Reading a mixed-charge surface: a nanobody against a YlxR domain-containing protein

How does a nanobody grip a surface where an acidic residue sits among small, greasy ones, with basic residues close by? Greasy patches reward snug, nonpolar side chains, while each charge wants a partner of opposite sign. The target is a YlxR domain-containing protein from Actinomycetes, and the binder is a single-domain antibody. All structures and outcomes here are computed, not measured at the bench, so whether any design really binds is unknown.

Target sequence: MAGPTRTCVGCRSRVPASDLLRFVAVGSEGDLRLQPDPSRRLPGRGAHLHPDPACFAQAERRRAFGRALRLTGVADTGLLAEHIRAVSVPRGTTDDGAVSAPSMSSKVGRPR

Starting nanobody: EVQLVESGGGLVQAGGSLRLSCVASGITVENYFLAWYRQPPGNERDWVATIHGRMIVYADSVKGRFTVSRDNAKNTLYLQMNSLEPEDTATYYCWDRKNKIWGQGTLVTVSS

This is the structural model for those sequences.
């Protein structure tokens, strides 16, 4: 009863905002991209989506991202897609994707 | 309190069919946001399909071959897999997005 509700741009259900991933458009013409905002701290017009590949796919098919964020061009959805994939898949590493351990040790995989 | 238990996995020849079950407790499958994922040996979990209300969405790799359904009386989610390919070999998991609960998985092996 408390807490705000928002509409998922994929499935269009109205649910508590805490169930949804907020995202915003960042960048400028020719370099516009959708930025995940899990902490809801980024400025600007935001939109919301269940962090589930189905809702992402529905939003893409319906071209809902541009409409929800009032974009005049095409935005790169790669960061949003990868974020959704990451939160949906258990990690196999010791440090579940958090900031790397001290830089004094060598690591296989993503550099800092 | 929420539990998901997958079953129905096994060894099947390419081109064959198999039906997986996910029995839920602590939630009802009728109205919940549920998904099937699979984890091929040595790889990350990949999304297979999602059901949320009347929305059913499939990953492109299984569309047309796999069907999700539910039996509300048995509180069970099903994944009917037809025309199986060796690439479908994986441990299949049921996922409850709201409570962030995975089942323990059921192994499907598709031999060529």
């Amino acid at each position: 009863m408390a807490g705000p509700t928002r509409t998922c741009v994929g499935c269009r259900s109205r649910v508590p905002a805490s169930d949804l991933l907020r995202f915003v458009a960042v960048g400028s013409e020719g370099d516009l991209r959708l930025q995940p905002d899990p902490s809801r701290r980024l400025p600007g017009r935001g939109a919301h989506l269940h962090p589930d590949p189905a809702c992402f796919a529905q939003a893409e098919r319906r071209r809902a991202f541009g409409r929800a964020l009032r974009l005049t061009g095409v935005a790169d959805t790669g960061l949003l897609a990868e974020h959704i994939r990451a939160v949906s898949v258990p990690r196999g590493t010791t440090d579940d994707g958090a900031v790397s351990a001290p830089s004094m040790s060598s690591k296989v995989g993503r550099p800092r | 309190e929420v539990q998901l238990v997958e079953s129905g996995g096994g060894l099947v020849q390419a081109g064959g069919s198999l039906r997986l079950s996910c029995v839920a407790s602590g939630i009802t499958v009728e109205n919940y946001f549920l998904a099937w994922y699979r984890q091929p040996p040595g790889n990350e979990r990949d999304w297979v399909a999602t059901i949320h209300g009347r929305m059913i969405v499939y990953a492109d790799s299984v569309k047309g071959r796999f069907t999700v359904s539910r039996d509300n009386a048995k509180n069970t989610l099903y994944l009917q897999m037809n025309s199986l390919e060796p690439e479908d070999t994986a441990t299949y998991y049921c996922w409850d997005r709201k409570n962030k609960i995975w089942g323990q998985g059921t192994l499907v092996t598709v031999s060529s």

Residues are numbered sequentially along each chain. On the target, Asp52 lies beside His50, Pro51 and Cys55, with Ala54, Ala57 and Gln58 on the neighboring helix and Arg61 and Arg85 supplying positive charge. In the starting model, the binder's Phe33 covers His50, Asp52 and Cys55, while its Arg97 forms a salt bridge with Asp52. Each design below mutates the running best, which changes only when a design improves on it.

Q: Thr50, in CDR2, hydrogen-bonds to target Asp52 and touches Ala54. What does T50F do?

A: Predicted affinity decreases sharply, and the running best stays. The model finds no reliable placement for Phe50, so no new contacts can be read. Probably the large, nonpolar ring suits this spot poorly, since it cannot replace threonine's hydrogen bond to Asp52.

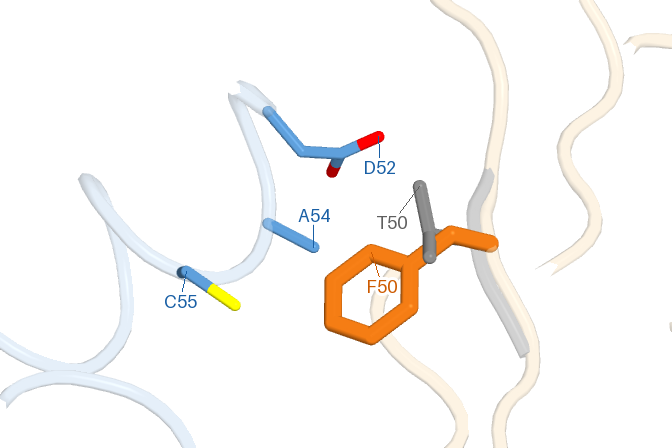
T50F near target Asp52, Ala54 and Cys55, with the old side chain in gray, the new one in orange and the target in blue, the variant being laid onto the earlier pose. The close-ups each come from a single predicted structure, whose polar contacts are dashed; the text counts only contacts that most of the models share.

Q: In CDR1, Phe33 lies against target His50, Asp52 and Cys55, while Ala35 has no lasting target contact. What follows from F33H plus A35E?

A: A large decrease in predicted affinity; neither mutation is kept. Again the pose is too uncertain to interpret. Histidine is more polar than phenylalanine, and glutamate adds bulk and charge, so either could be to blame.

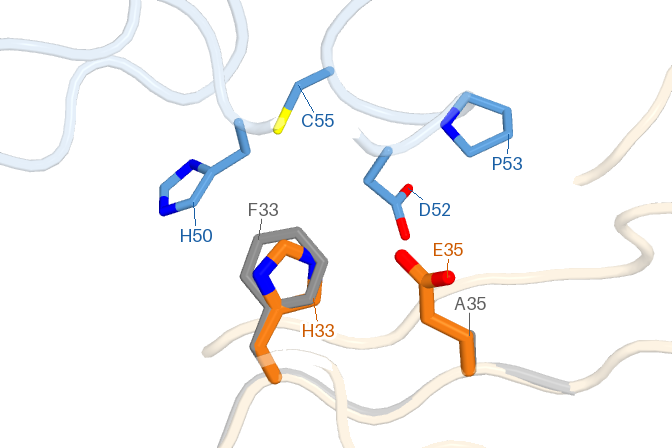
F33H and A35E laid onto the earlier pose, near target His50, Asp52, Pro53 and Cys55.

Q: Tyr32, also in CDR1, makes no steady contact with the target. Does Y32R matter?

A: Predicted affinity increases, and Y32R joins the running best. Arg32 makes no steady contact either, though the whole pose shifts. The contacts do not explain the gain.

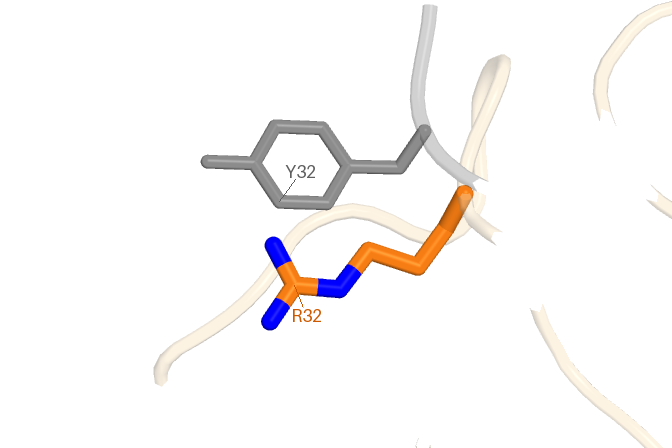
Y32R in CDR1, with no target residue close enough to be drawn.

Q: Phe33 still covers His50, Asp52 and Cys55, and Arg97 in CDR3 touches Pro51. What if F33L and R97Y are made together?

A: Predicted affinity drops by a large margin, so both are dropped. Leu33 keeps only His50, and Tyr97 still meets Pro51. The pose moves, and the binder's Lys98 gains a salt bridge with target Asp19, which evidently does not compensate. Leucine's smaller, non-aromatic side chain may cover less, but the pair cannot be separated.

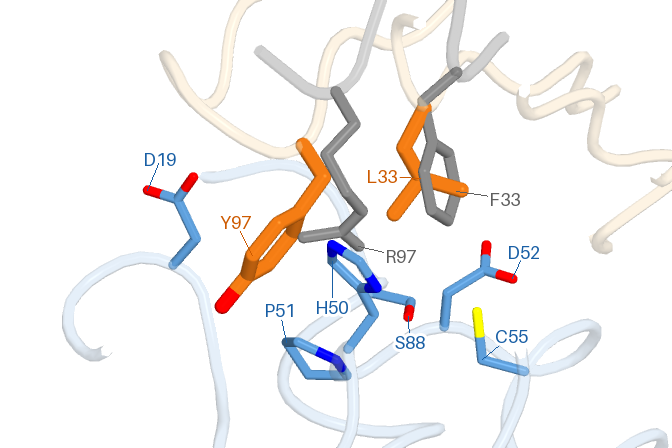
F33L and R97Y near target Asp19, His50, Pro51, Asp52, Cys55 and Ser88.

Q: Now three mutations: F33W, at the position covering His50, Asp52 and Cys55; H52T, where His52 in CDR2 touches Cys11 and hydrogen-bonds to Ser13; and Y58H, where Tyr58 in CDR2 has no steady contact. Which way does this go?

A: Predicted affinity increases, and all three are carried forward. Trp33 keeps its predecessor's contacts and adds a hydrogen bond to Asp52. Thr52 touches nothing steadily, while the backbone of His58 hydrogen-bonds to Arg61. In the shifted pose, the binder's Glu44 and Asp46 form salt bridges with Arg85 and Trp47 reaches Ala57, but Thr50 loses its bond to Asp52 and Arg97 leaves Pro51. The new charge pairs may help, though no single mutation can take the credit here.

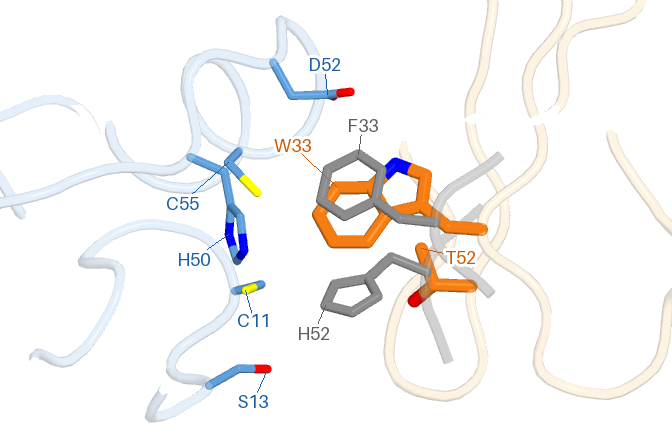
F33W and H52T near target Cys11, Ser13, His50, Asp52 and Cys55.

Q: Glu30, in CDR1, has no steady target contact. What does E30S change?

A: Predicted affinity stays about the same, and the running best keeps Glu30. Ser30 makes no steady contact either, which fits a position that matters little to this interface.

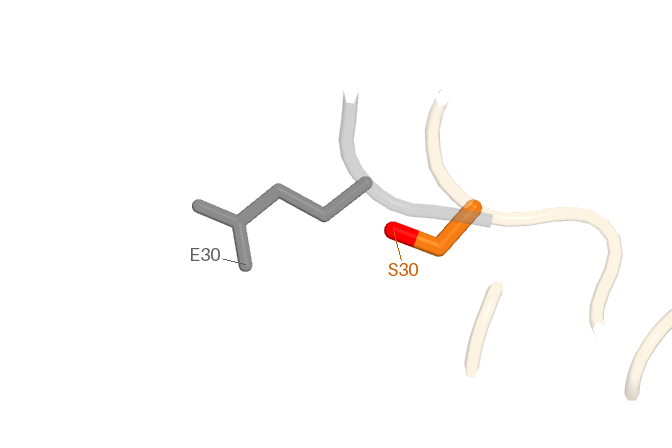
E30S in CDR1, with no target residue close enough to be drawn.

Q: Trp33 covers His50, Asp52 and Cys55 and hydrogen-bonds to Asp52. What if W33F alone restores the phenylalanine?

A: Predicted affinity decreases, so Trp33 stays. Phe33 touches the same three residues without the hydrogen bond. Thr50 regains its bond to Asp52, Met55 reaches Gln58 and Arg97 returns to Pro51, but the salt bridges to Arg85 and Trp47's contact with Ala57 disappear. A likely reason is that phenylalanine is aromatic but has no polar group to offer Asp52.

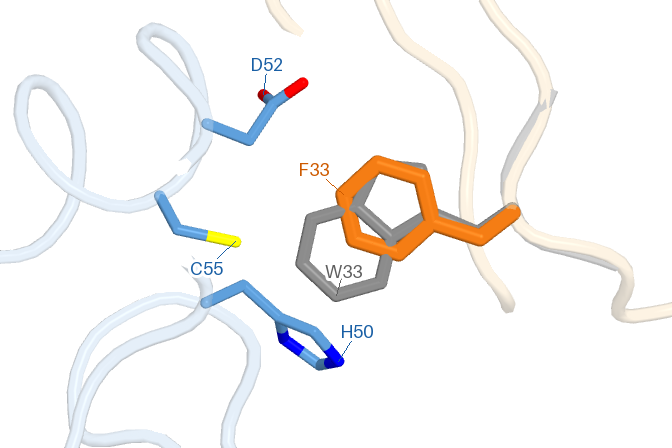
W33F near target His50, Asp52 and Cys55, with the old binder laid onto the new pose.

Q: The backbone of His58 hydrogen-bonds to target Arg61. Can H58F keep that?

A: It does not, and predicted affinity decreases; His58 remains. Phe58 has no steady target contact in the shifted pose. Since the lost bond came from the backbone, the side chain probably acts indirectly, through the pose.

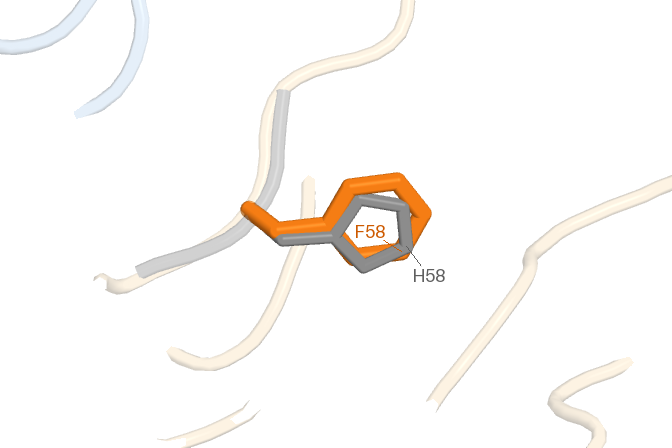
H58F in CDR2, with no target residue close enough to be drawn.

Q: Val57, in CDR2, nestles against Ala54 and Gln58. In CDR3, Trp95 only grazes Asp52, and Arg97 makes marginal contact with His50 and Asp52. What do V57S, W95S and R97D do together?

A: Predicted affinity falls steeply, and none is kept. No trustworthy pose emerges. Asp97 would place a negative charge near the target's own Asp52, a plausible source of repulsion, but the three effects are entangled.

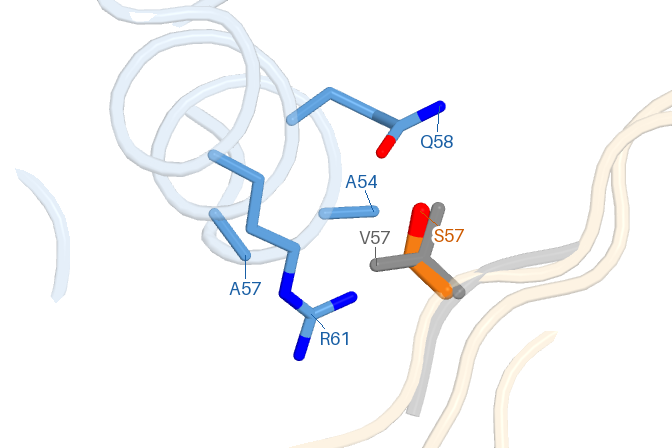
V57S laid onto the earlier pose, near target Ala54, Ala57, Gln58 and Arg61.

Q: Thr50 touches Ala54, while Trp95 and Arg97 remain at the edge of Asp52. How does the trio T50S, W95D and R97T fare?

A: Another large decrease in predicted affinity leaves the running best unchanged. The placement is unreliable here too. Asp95 adds negative charge near Asp52 while R97T removes a positive one, a likely mismatch, although T50S may also contribute.

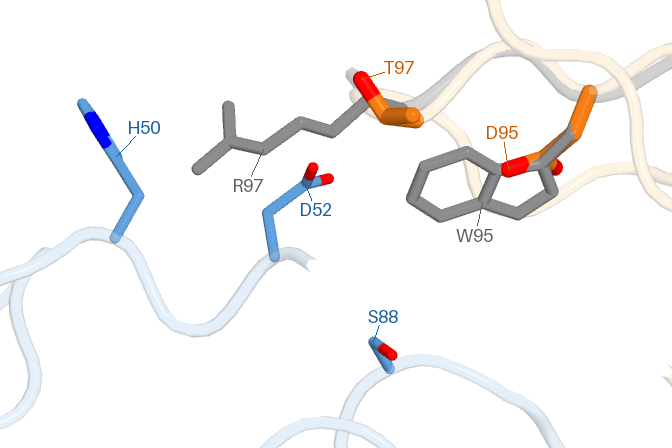
W95D and R97T laid onto the earlier pose, near target His50, Asp52 and Ser88.

Q: Arg54, in CDR2, hydrogen-bonds to target Ser13. What happens with R54E?

A: Predicted affinity decreases, and Arg54 is retained. Glu54 has no steady contact, and nearby Met55 loses Ala54. The missing hydrogen bond to Ser13 is the likeliest reason.

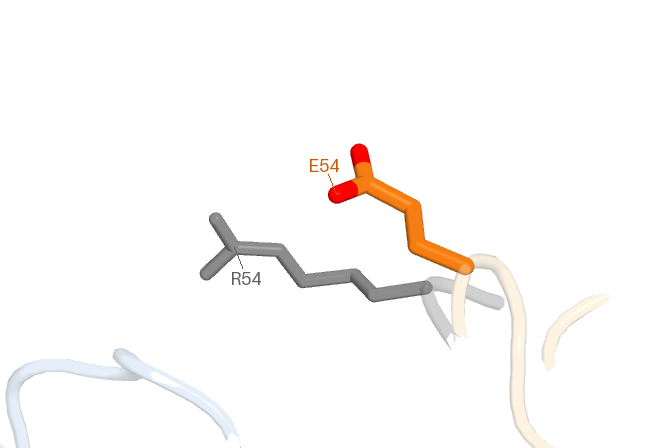
R54E in CDR2, with the old binder laid onto the new pose and no target residue close enough to be drawn.

Q: Gly53, in CDR2, has no steady target contact, and Trp95 merely brushes Asp52. Do G53A and W95N change anything?

A: Predicted affinity increases, and both enter the running best. Neither Ala53 nor Asn95 makes a steady contact. The pose shifts, bringing Glu44 closer against Arg85 and Trp102 onto Val89, while Met55 leaves Ala54. Those framework contacts may account for the gain, but which mutation causes them is unclear.

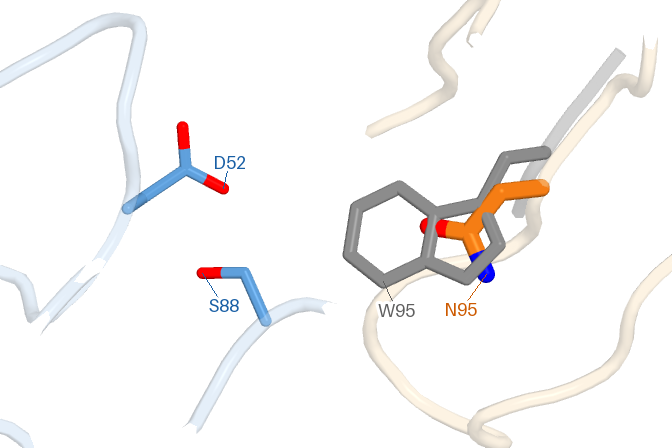
W95N near target Asp52 and Ser88.

Q: In this new background, Trp33 still covers His50, Asp52 and Cys55 and hydrogen-bonds to Asp52. Does W33F behave as before?

A: Yes: predicted affinity decreases, and Trp33 stays. Phe33 keeps His50 and Asp52 but loses Cys55 and the hydrogen bond. Thr50 regains its bond to Asp52 and Met55 meets Ala54 and Cys55, while Arg45's backbone bond to Arg85 and Trp47's contact with Ala57 are lost. Tryptophan's combination of a large ring and a polar group again looks better suited.

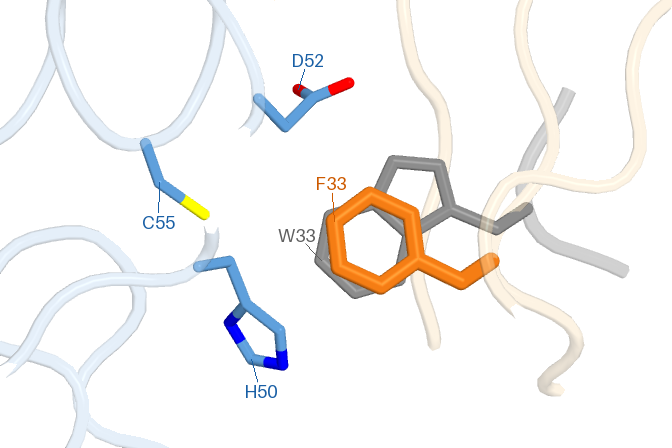
W33F in the updated background, near target His50, Asp52 and Cys55.

Q: What if W33F is joined by V57S, at the valine resting on Ala54 and Gln58?

A: Now the decrease in predicted affinity is large, and neither mutation is kept. Phe33 again holds only His50 and Asp52; Ser57 keeps Ala54 but loses Gln58. Thr50 bonds to Asp52, Arg54 bonds to the backbone of Cys11 and Met55 touches Ala54, yet the Arg85 contacts of Glu44 and Arg45 go, as does Trp47's with Ala57. Because W33F alone costs less, the extra loss points to V57S: serine is smaller and more polar than valine.

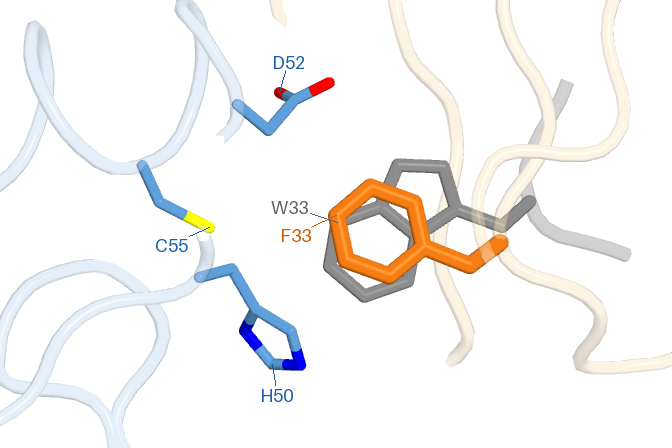
W33F, from the design that also carries V57S, near target His50, Asp52 and Cys55.

Q: Consider W33G, removing the side chain over His50, Asp52 and Cys55, with A59L, where Ala59 in CDR2 just grazes Arg61.

A: Predicted affinity decreases greatly; both are rejected. Gly33 has no steady contact, and Leu59 still only skims Arg61. Met55 gains Ala54 and Gln58 in the shifted pose. Losing the aromatic side chain is the likely main cost, though A59L is not tested separately.

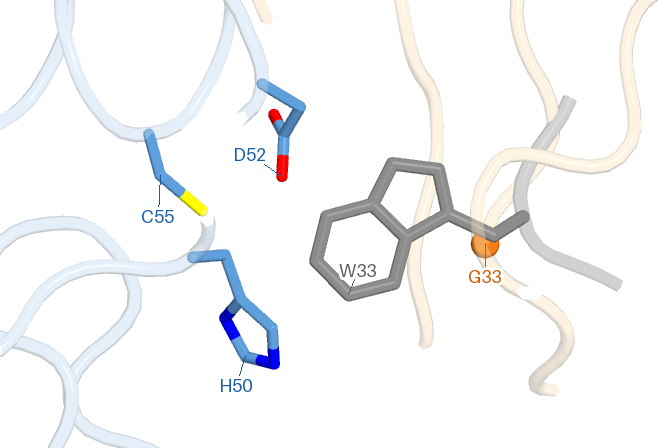
W33G near target His50, Asp52 and Cys55.

Q: Arg54 hydrogen-bonds to Ser13, Met55 covers Cys11, and Lys100 in CDR3 has no steady contact. What becomes of R54T, M55N and K100G?

A: Predicted affinity decreases by a large amount, so the running best stands. Thr54 loses Ser13, Asn55 makes only slight contact with Cys11 and Gln58, and Gly100 touches nothing steadily. Arg97 gains a bond to the backbone of Pro51, but Glu44 and Trp102 lose their contacts with Arg85 and Val89. Swapping greasy methionine for polar asparagine may hurt, but the shares are unknown.

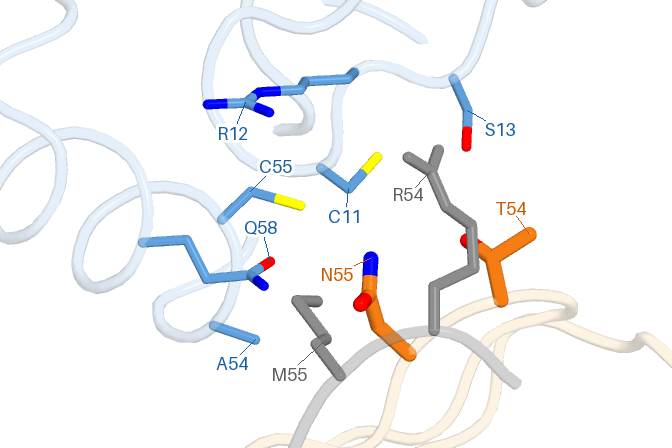
R54T and M55N near target Cys11, Arg12, Ser13, Ala54, Cys55 and Gln58.

The overall best design therefore carries Y32R, F33W, H52T, G53A, Y58H and W95N, with a predicted affinity far above the start's.

Final nanobody: EVQLVESGGGLVQAGGSLRLSCVASGITVENRWLAWYRQPPGNERDWVATITARMIVHADSVKGRFTVSRDNAKNTLYLQMNSLEPEDTATYYCNDRKNKIWGQGTLVTVSS

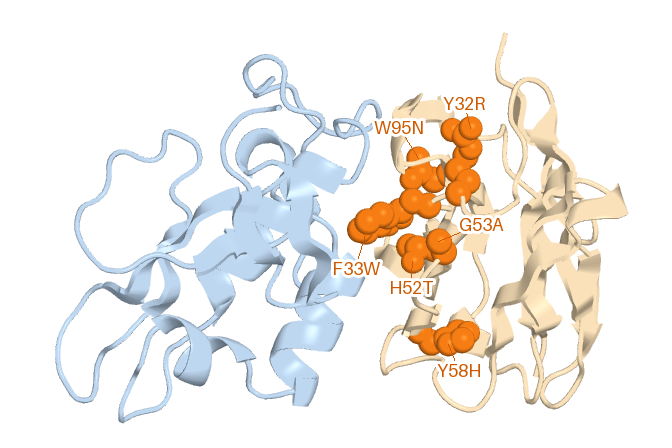
The whole final complex, with the target in pale blue, the binder in pale orange and the side chains that differ from the start as orange spheres.

What does this target want from a binder? The predictions favor tryptophan at 33, a broad aromatic that also hydrogen-bonds to Asp52; phenylalanine is weaker in both backgrounds, and the designs with histidine, leucine or glycine there, all with companion mutations, fall much further. They favor threonine over bulky phenylalanine at 50, nonpolar valine at 57 against Ala54 and Gln58, and arginine over glutamate at 54 for Ser13. Histidine beats phenylalanine at 58. Keeping Met55 over Cys11 and Arg97 beside Asp52 also looks sensible, though both were changed only in groups.

Around the edge, Glu44 and Asp46 pair with Arg85, and Asp60 with Arg61; these acids suit the target's positive charges but were never mutated. Lys63 sits near Arg61 with like charge, an untested weakness. Avoid adding acid near Asp52 or polar side chains on the greasy patch. Finally, Y32R shows that a predicted gain can come without any contact that explains it.